# Side-chain swaps in a nanobody against an N-acetyltransferase domain-containing protein

Target, an N-acetyltransferase domain-containing protein: MCFVPYYKVNHCEEAFAWYQDVNLVYLVDGVKLPYSQATLEAMYSYLDRHGELFWIEVKEKGEWFPIGDITLSQDNLPIVIGNSAYQHRGLGKKILSALIELARVKGWKELRVKEIYTYNHASRRCFKSLGFVENGATEKGRSFILELV

Starting nanobody (numbered sequentially, not by an antibody scheme): QVQLQESGGGLVQPGGSLRLSCAASGRTFEDYAMGWFRQAPGKGREFVASISADGSSTDYTDSVKGRFTISRDNAKNTMYLQMNNLKPEDTATYYCARAVFPRASSSSDEYDHWGQGTQVTVSS

This is the structural model for those sequences.
């Protein structure tokens, strides 16, 4: 598994397919609407401008391919495992652990998550398992913080 | 290119009501969340309310909960803010904005298109 900067390779066709899953979009955005191409482009443009956007790639049978996207920023940590074959396998914890180490190498003092929805139990357990704590109520869930120093 | 145009602002007495409208030009209005922000003189822009792309989810700043209602009509490419029981502290320029995501958000940095603003003044 590796993180590949968004700009180095175009995986937007694969990514578009992930965001057609309305259950995935419901966990990420709280709506049961598939993304249009325009929405996907706007999201990635925003993430690339406001943080370090990466593809998550895995290697099988000698070939690397994308399974999701992540963004490292001080004010939010969006993580999406879009390929259903790789969901619910504990990869979220490994991915988040790798992001935390990258932030420590960069000398960051904390990491924040703006909101995890109350019904997104898997995400809440994953972040808590790595030491994130709740730091406020939001409209549909809770915000989280991890102190790195 | 999306253009947003607010209307419905004005002068109103305390306890009164106003309904703001935001007309959006362009395609795919229904793909994006929308929001209302406001800016009082000498203060920063603050979040008021947001609504998800399909209208299923809303978010409000605490000071307007129970008094303001955000809604949208995707067939008309229009978002609304019904403001009831208005108070002097609601006096501000109100801006509509279009988010980059379909989710409702209180973070102004998640909005990439802004209207010109409409003035709401609550005074005796």
């Amino acid at each position: 598994m590796c993180f590949v900067p968004y700009y180095k390779v175009n995986h937007c066709e694969e990514a578009f397919a992930w965001y057609q899953d309305v259950n995935l979009v419901y966990l990420v955005d709280g709506v049961k609407l598939p993304y249009s191409q325009a929405t996907l482009e706007a999201m990635y443009s925003y993430l690339d401008r406001h943080g370090e956007l990466f593809w998550i790639e895995v290697k099988e049978k000698g070939e690397w391919f994308p399974i999701g996207d992540i963004t490292l920023s001080q004010d939010n940590l969006p993580i999406v495992i879009g390929n259903s074959a790789y969901q619910h396998r504990g990869l979220g914890k490994k991915i988040l652990s790798a992001l935390i180490e990258l932030a420590r190498v960069k000398g960051w003092k904390e990491l924040r998550v703006k909101e995890i929805y109350t019904y997104n139990h898997a995400s809440r357990r994953c972040f808590k398992s790595l030491g994130f704590v709740e730091n406020g109520a939001t409209e549909k869930g809770r915000s989280f913080i991890l102190e790195l120093v | 290119q999306v253009q947003l145009q607010e209307s419905g602002g004005g002068l109103v007495q305390p306890g009164g009501s106003l309904r703001l409208s935001c007309a959006a030009s362009g395609r795919t209005f229904e793909d994006y969340a929308m929001g209302w922000f406001r800016q009082a003189p000498g203060k920063g822009r603050e979040f008021v309310a947001s609504i998800s792309a399909d209208g299923s989810s809303t978010d409000y700043t605490d000071s307007v909960k129970g008094r303001f209602t955000i809604s949208r009509d995707n067939a008309k490419n229009t978002m609304y803010l019904q403001m009831n029981n208005l108070k002097p502290e609601d006096t501000a320029t109100y801006y509509c904005a279009r988010a980059v995501f379909p989710r409702a958000s209180s973070s102004s940095d998640e909005y990439d298109h802004w209207g010109q603003g409409t003035q709401v003044t609550v005074s005796s």

All structures and binding changes here were predicted by a computational model, and none was observed in an experiment.

## P102L+S107Y

The P102L+S107Y change was predicted to help binding. In the binder's CDR3, P102 had rested against target D29, V31 and Y35. Leucine kept those neighbors and also reached target L33 and T39, as a longer greasy side chain might on a largely nonpolar patch. Binder S107 had only grazed target K114, whereas tyrosine lay against it, plausibly because a flat ring suits the hydrocarbon stretch of a lysine. Either swap could have supplied the gain, and both were carried forward.

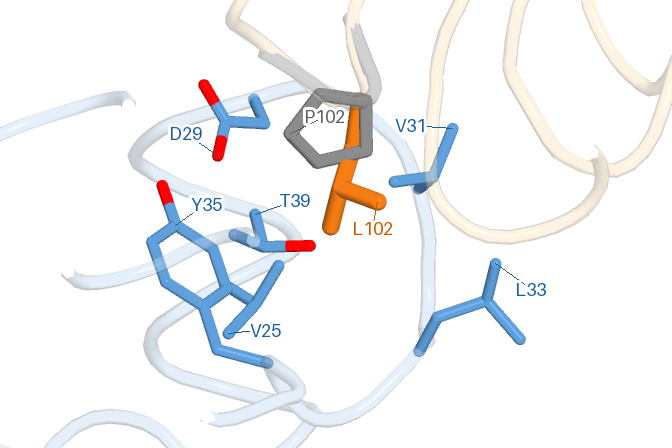
P102L near target D29, V31, L33, Y35 and T39, with the old side chain in gray, the new one in orange and target residues in blue. Only one of the repeated predictions is pictured each time, with dashes for its possible hydrogen bonds; only those that persist from model to model count as bonds in the text.

## E30S+A33G

Swapped into the best design so far, E30S+A33G boosted predicted binding. Both positions are in the binder's CDR1. E30 had brushed target L33, serine made no lasting contact, and binder position 33 made none before or after. Binder D54 also lost touch with target V31. The contacts did not explain the improvement, though removing a charge beside a nonpolar residue or loosening the loop might have helped. Both swaps stayed.

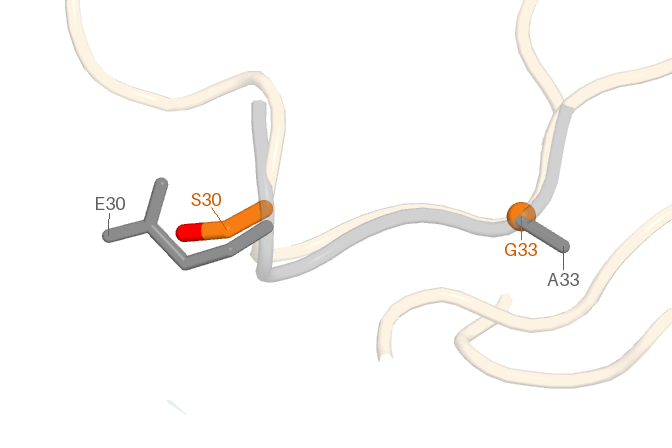
E30S+A33G, with no target residue close enough to be drawn.

## V100W+R103Y

What V100W+R103Y did, basically, was cut predicted binding sharply. In CDR3, V100 had leaned on Y46 in a target helix, and R103 had formed a salt bridge with target D29. The mutant could not be placed reliably on the target, so its contacts were unknown. Tyrosine cannot replace arginine's positive charge, and tryptophan may have been too bulky for valine's spot. Neither swap was kept.

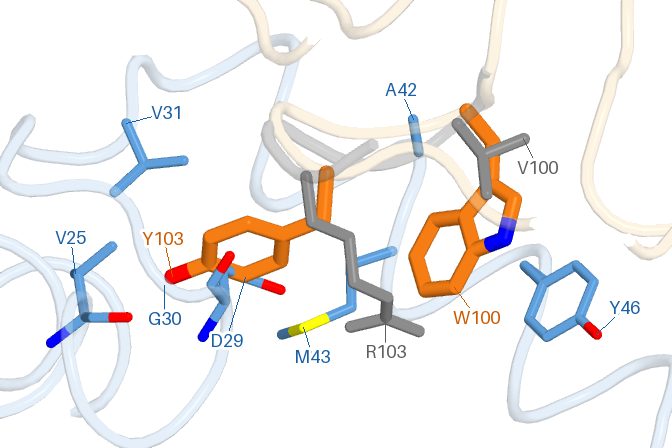
V100W+R103Y laid onto the earlier design's pose, near target D29, V31, A42, M43 and Y46.

## D54L+D109E

The D54L+D109E change hurt modelled binding badly. In CDR2, leucine kept D54's contact with target L33 and added target V31, while binder V100 picked up target A42. In CDR3, D109 had been salt-bridged to target K114, though uncomfortably near the like charge of target D75. Glutamate only skimmed target Y46, H50 and K114.

The lost bridge may have mattered, since an extra methylene can misplace a carboxylate, but the leucine could not be cleared of blame. The pair was dropped despite its added nonpolar contact.

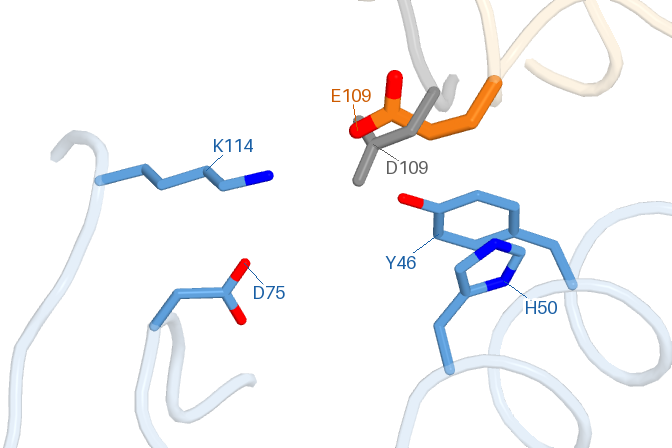
D109E with target Y46, H50, D75 and K114.

## D59H+D109M

Introduced into the best design so far, D59H+D109M severely impaired predicted binding. Binder D59, in CDR2, had sat against target E139, and binder D109 near target D75, so on paper both swaps relieved repulsion between acids. However, methionine also gave up the salt bridge to target K114. No trustworthy bound arrangement emerged to show which swap did the damage, and both aspartates stayed.

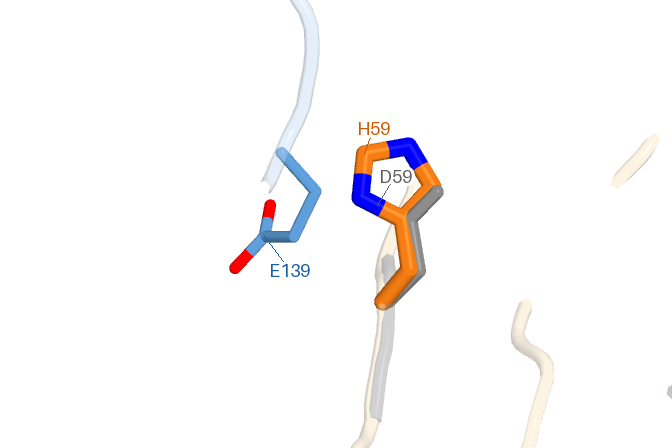
D59H laid onto the earlier design's pose, beside target E139.

## Y107W

What Y107W did was greatly reduce expected binding. The binder's tyrosine had lain along target K114, and with tryptophan the model no longer settled on a convincing complex. Because this swap came alone, it showed that another aromatic residue was not automatically a substitute. The wider indole may not have fitted the space. Tyrosine was retained.

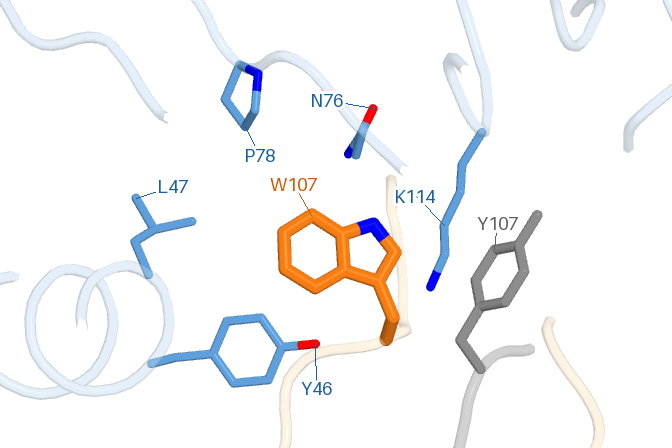
Y107W among target Y46, L47, N76, P78 and K114.

## Y107E+E110Y

The Y107E+E110Y change was predicted to hurt binding heavily. Binder Y107 had touched target K114, while binder E110 had bridged to that lysine and rested on target Y46. The mutant traded the ring and the acid between these CDR3 positions, and its placement became uncertain. Offering the same groups was apparently not enough when they came from different points on the loop. It was discarded.

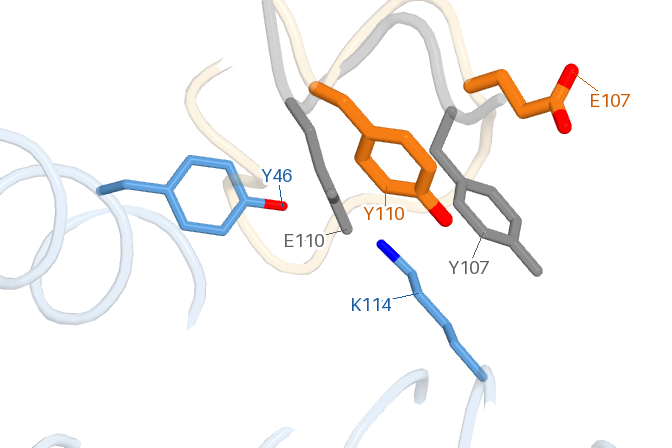
Y107E+E110Y laid onto the earlier design's pose, with target Y46 and K114.

## D54R+Y107H

Added to the best design so far, D54R+Y107H strongly weakened computed binding. Binder R54 still touched target L33, and binder H107 still touched target K114, so the contacts gave no clear explanation. Arginine reversed a charge beside a nonpolar patch, and histidine offered the lysine a smaller, more polar ring. Either could have been costly, and neither went forward.

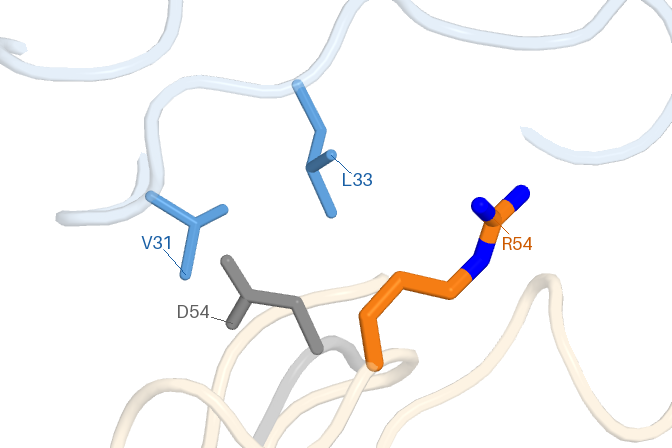
D54R beside target V31 and L33.

## Y107I

Basically, Y107I caused a large drop in predicted binding. The tyrosine ring had met target K114, but the isoleucine mutant had no dependable bound position. Hydrophobicity alone evidently did not suffice at binder position 107. Together with the tryptophan result, this suggested that tyrosine's particular shape, and perhaps its hydroxyl, suited the site. Y107 stayed.

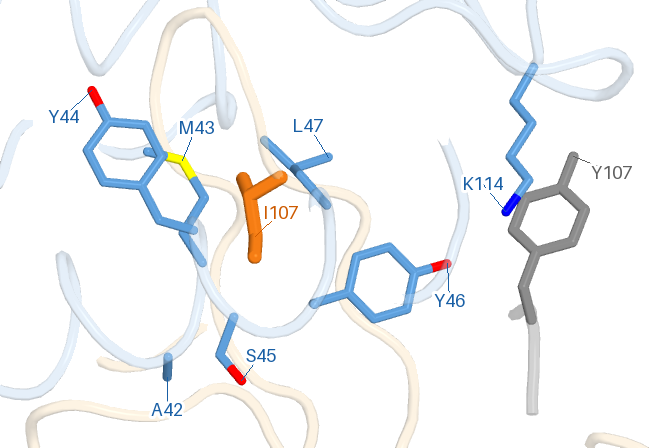
Y107I laid onto the earlier design's pose, near target M43, Y46, L47 and K114.

## T58V+L102A+D109Y

The T58V+L102A+D109Y change hurt predicted binding a great deal. Binder T58, in CDR2, had made only glancing contact with target E139. Binder L102, though, had covered target V31, Y35 and T39, which alanine would struggle to reach, and tyrosine removed the charge that binder D109 had paired with target K114. The model could not position this mutant with any certainty, and the loss could not be pinned on one swap. All three were rejected.

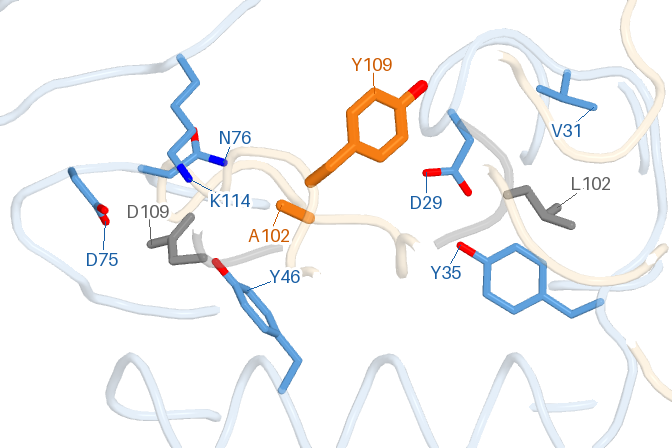
L102A+D109Y laid onto the earlier design's pose, with target V31, Y35, Y46, D75 and K114.

## Y32F

Swapped into the best design so far, Y32F improved modelled binding. In CDR1, Y32 had only just reached A38, T39 and A42 on a target helix, and phenylalanine settled against them. Binder T28 also gained contact with target A38, and binder V100 with target A42.

The swap removed nothing but a hydroxyl. Those small helix residues offer mostly methyl groups, so a fully nonpolar ring could probably sit closer without burying an unpaired polar group. F32 was carried forward.

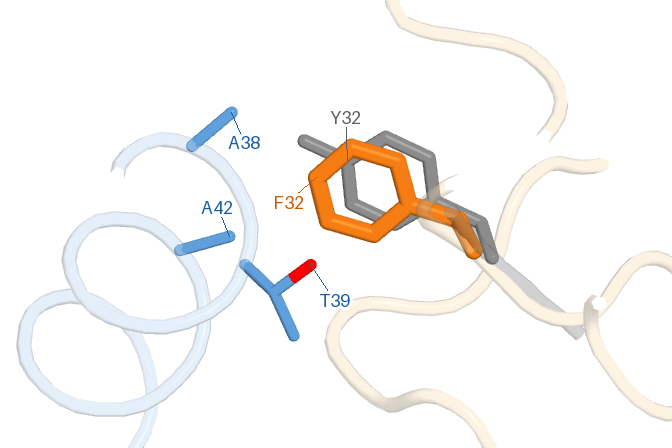
Y32F with target A38, T39 and A42.

## S108G

What S108G did was lower expected binding steeply. Binder S108, in CDR3, had no persistent contact with the target, yet the glycine mutant could not be docked convincingly. No lost side-chain contact explained this. Glycine frees the backbone, which in this sequence may have unsettled the neighboring binder residues Y107, D109 and E110. The swap was set aside.

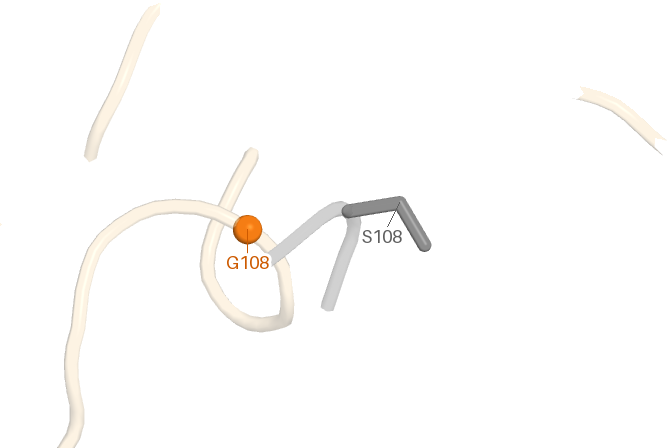
S108G laid onto the earlier design's pose, with no target residue close enough to be drawn.

## S108G+D112N

The S108G+D112N change was predicted to hurt binding markedly. Binder D112, toward the end of CDR3, had only brushed target A42, and binder S108 had no regular target partner. The bound arrangement was again unresolved. Since S108G had done much the same alone, the simplest reading was that asparagine failed to offset it. The best design so far stood.

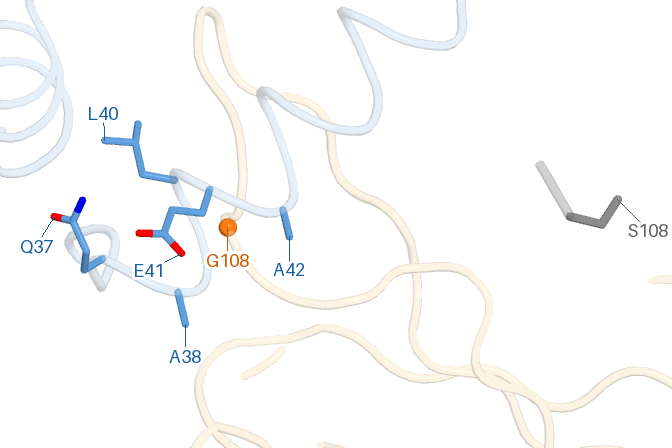
S108G laid onto the earlier design's pose, with target Q37, A38, L40, E41 and A42.

## D112N

Placed in the best design so far, D112N did not appreciably alter predicted binding. Asparagine lost the faint contact with target A42, while binder D109 gained a hydrogen bond to target Y46. The charge at binder position 112 therefore seemed to matter little, which pointed to S108G as the cause of the double mutant's drop. D112N was not adopted.

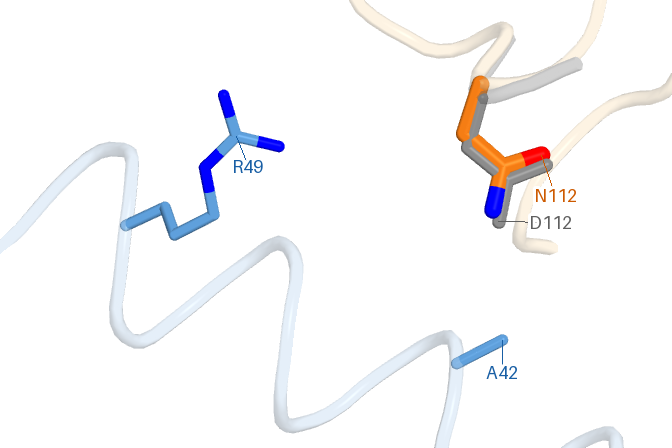
D112N with target A42 and R49.

## F101E+R103D+Y107G

What F101E+R103D+Y107G did, in short, was drastically reduce computed binding. Binder F101 had nestled against target M43 and Y46, binder R103 had paired with target D29, and binder Y107 had lain against target K114. The swaps put a charge in place of a greasy ring, set an acid where it would face another acid, and removed the tyrosine side chain. Any of these might explain why no credible complex appeared, and none was kept.

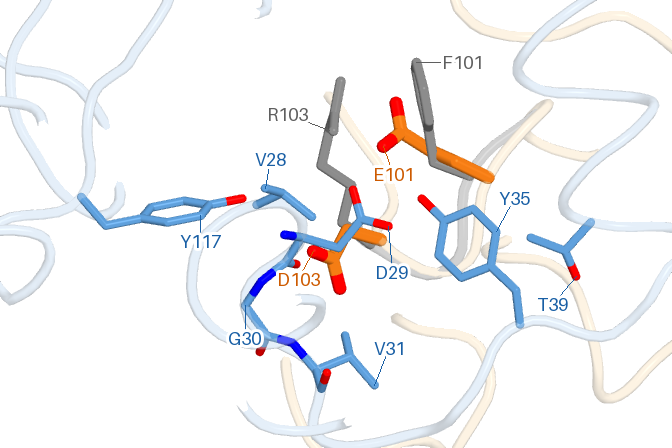
F101E+R103D laid onto the earlier design's pose, near target D29, V31, Y35, T39 and Y117.

## S56G+A99G+S108G

The S56G+A99G+S108G change helped predicted binding. Binder position 56 in CDR2 and positions 99 and 108 in CDR3 made no stable target contact before or after. The new contacts formed elsewhere: binder F101 came against target D29, and the backbones of binder L102 and R103 hydrogen-bonded to that same aspartate.

Added flexibility may have let CDR3 close around D29, though no single glycine could be credited. S108G had been very costly alone, so its effect apparently depended on the accompanying swaps. All three were kept.

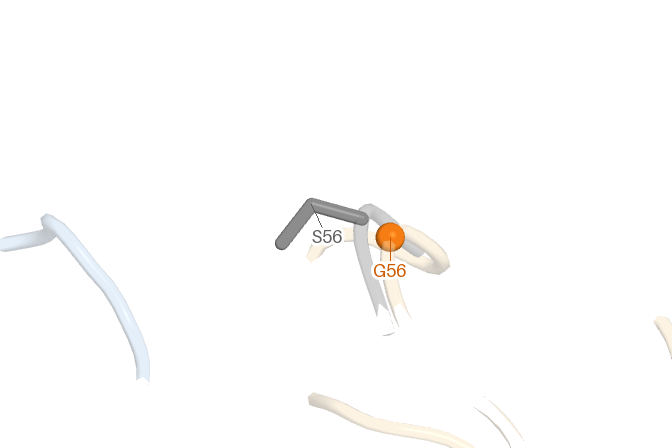
S56G, with no target residue close enough to be drawn.

## The resulting design

That mutant was the best overall. It carried E30S+Y32F+A33G+S56G+A99G+P102L+S107Y+S108G, had a confidently modelled interface, and was predicted to bind far better than the starting nanobody.

Final sequence: QVQLQESGGGLVQPGGSLRLSCAASGRTFSDFGMGWFRQAPGKGREFVASISADGGSTDYTDSVKGRFTISRDNAKNTMYLQMNNLKPEDTATYYCARGVFLRASSYGDEYDHWGQGTQVTVSS

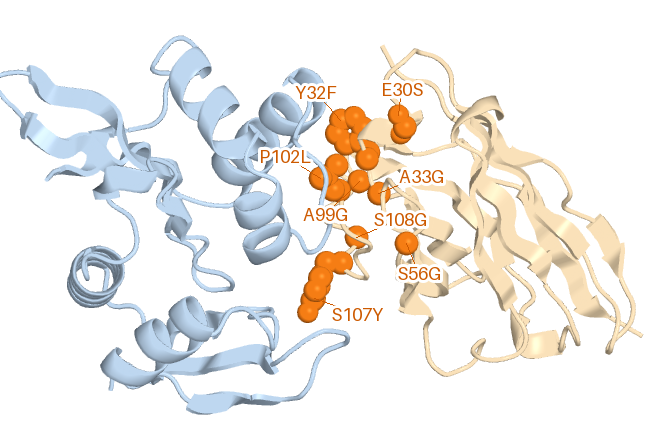
The whole final complex, with the target in pale blue, the binder in pale orange and side chains that differ from the start as orange spheres.

## What this target wants from a binder

The predictions favored nonpolar side chains of well-matched size across the target's helices and the adjoining loop. Binder F32 covered target A38, T39 and A42, binder V100 met target A42 and Y46, binder F101 met target M43 and Y46, and binder L102 spanned target V31, L33, Y35 and T39. Phenylalanine at 32 had the cleanest support, having improved the prediction alone.

Polar partners completed the interface. Target D29 took a salt bridge from binder R103 and hydrogen bonds from the CDR3 backbone. Target K114 took the ring of binder Y107 and the acid of binder E110. At the edges, binder D31 hydrogen-bonded to target S36 and T39, and binder S57 to target K140.

The predictions argued against tryptophan or isoleucine at binder position 107 and, less directly, against combinations that disturbed positions 100–103 or 110. Every mutant replacing binder D54, D59 or D109 also fared much worse, although none of those swaps was tested alone, and D109 ended up against target H50 without its K114 bridge. Removing a nearby like charge was therefore no assured gain. Glycines away from the contacts were favored only in particular combinations, so they are best judged together with the rest of the sequence.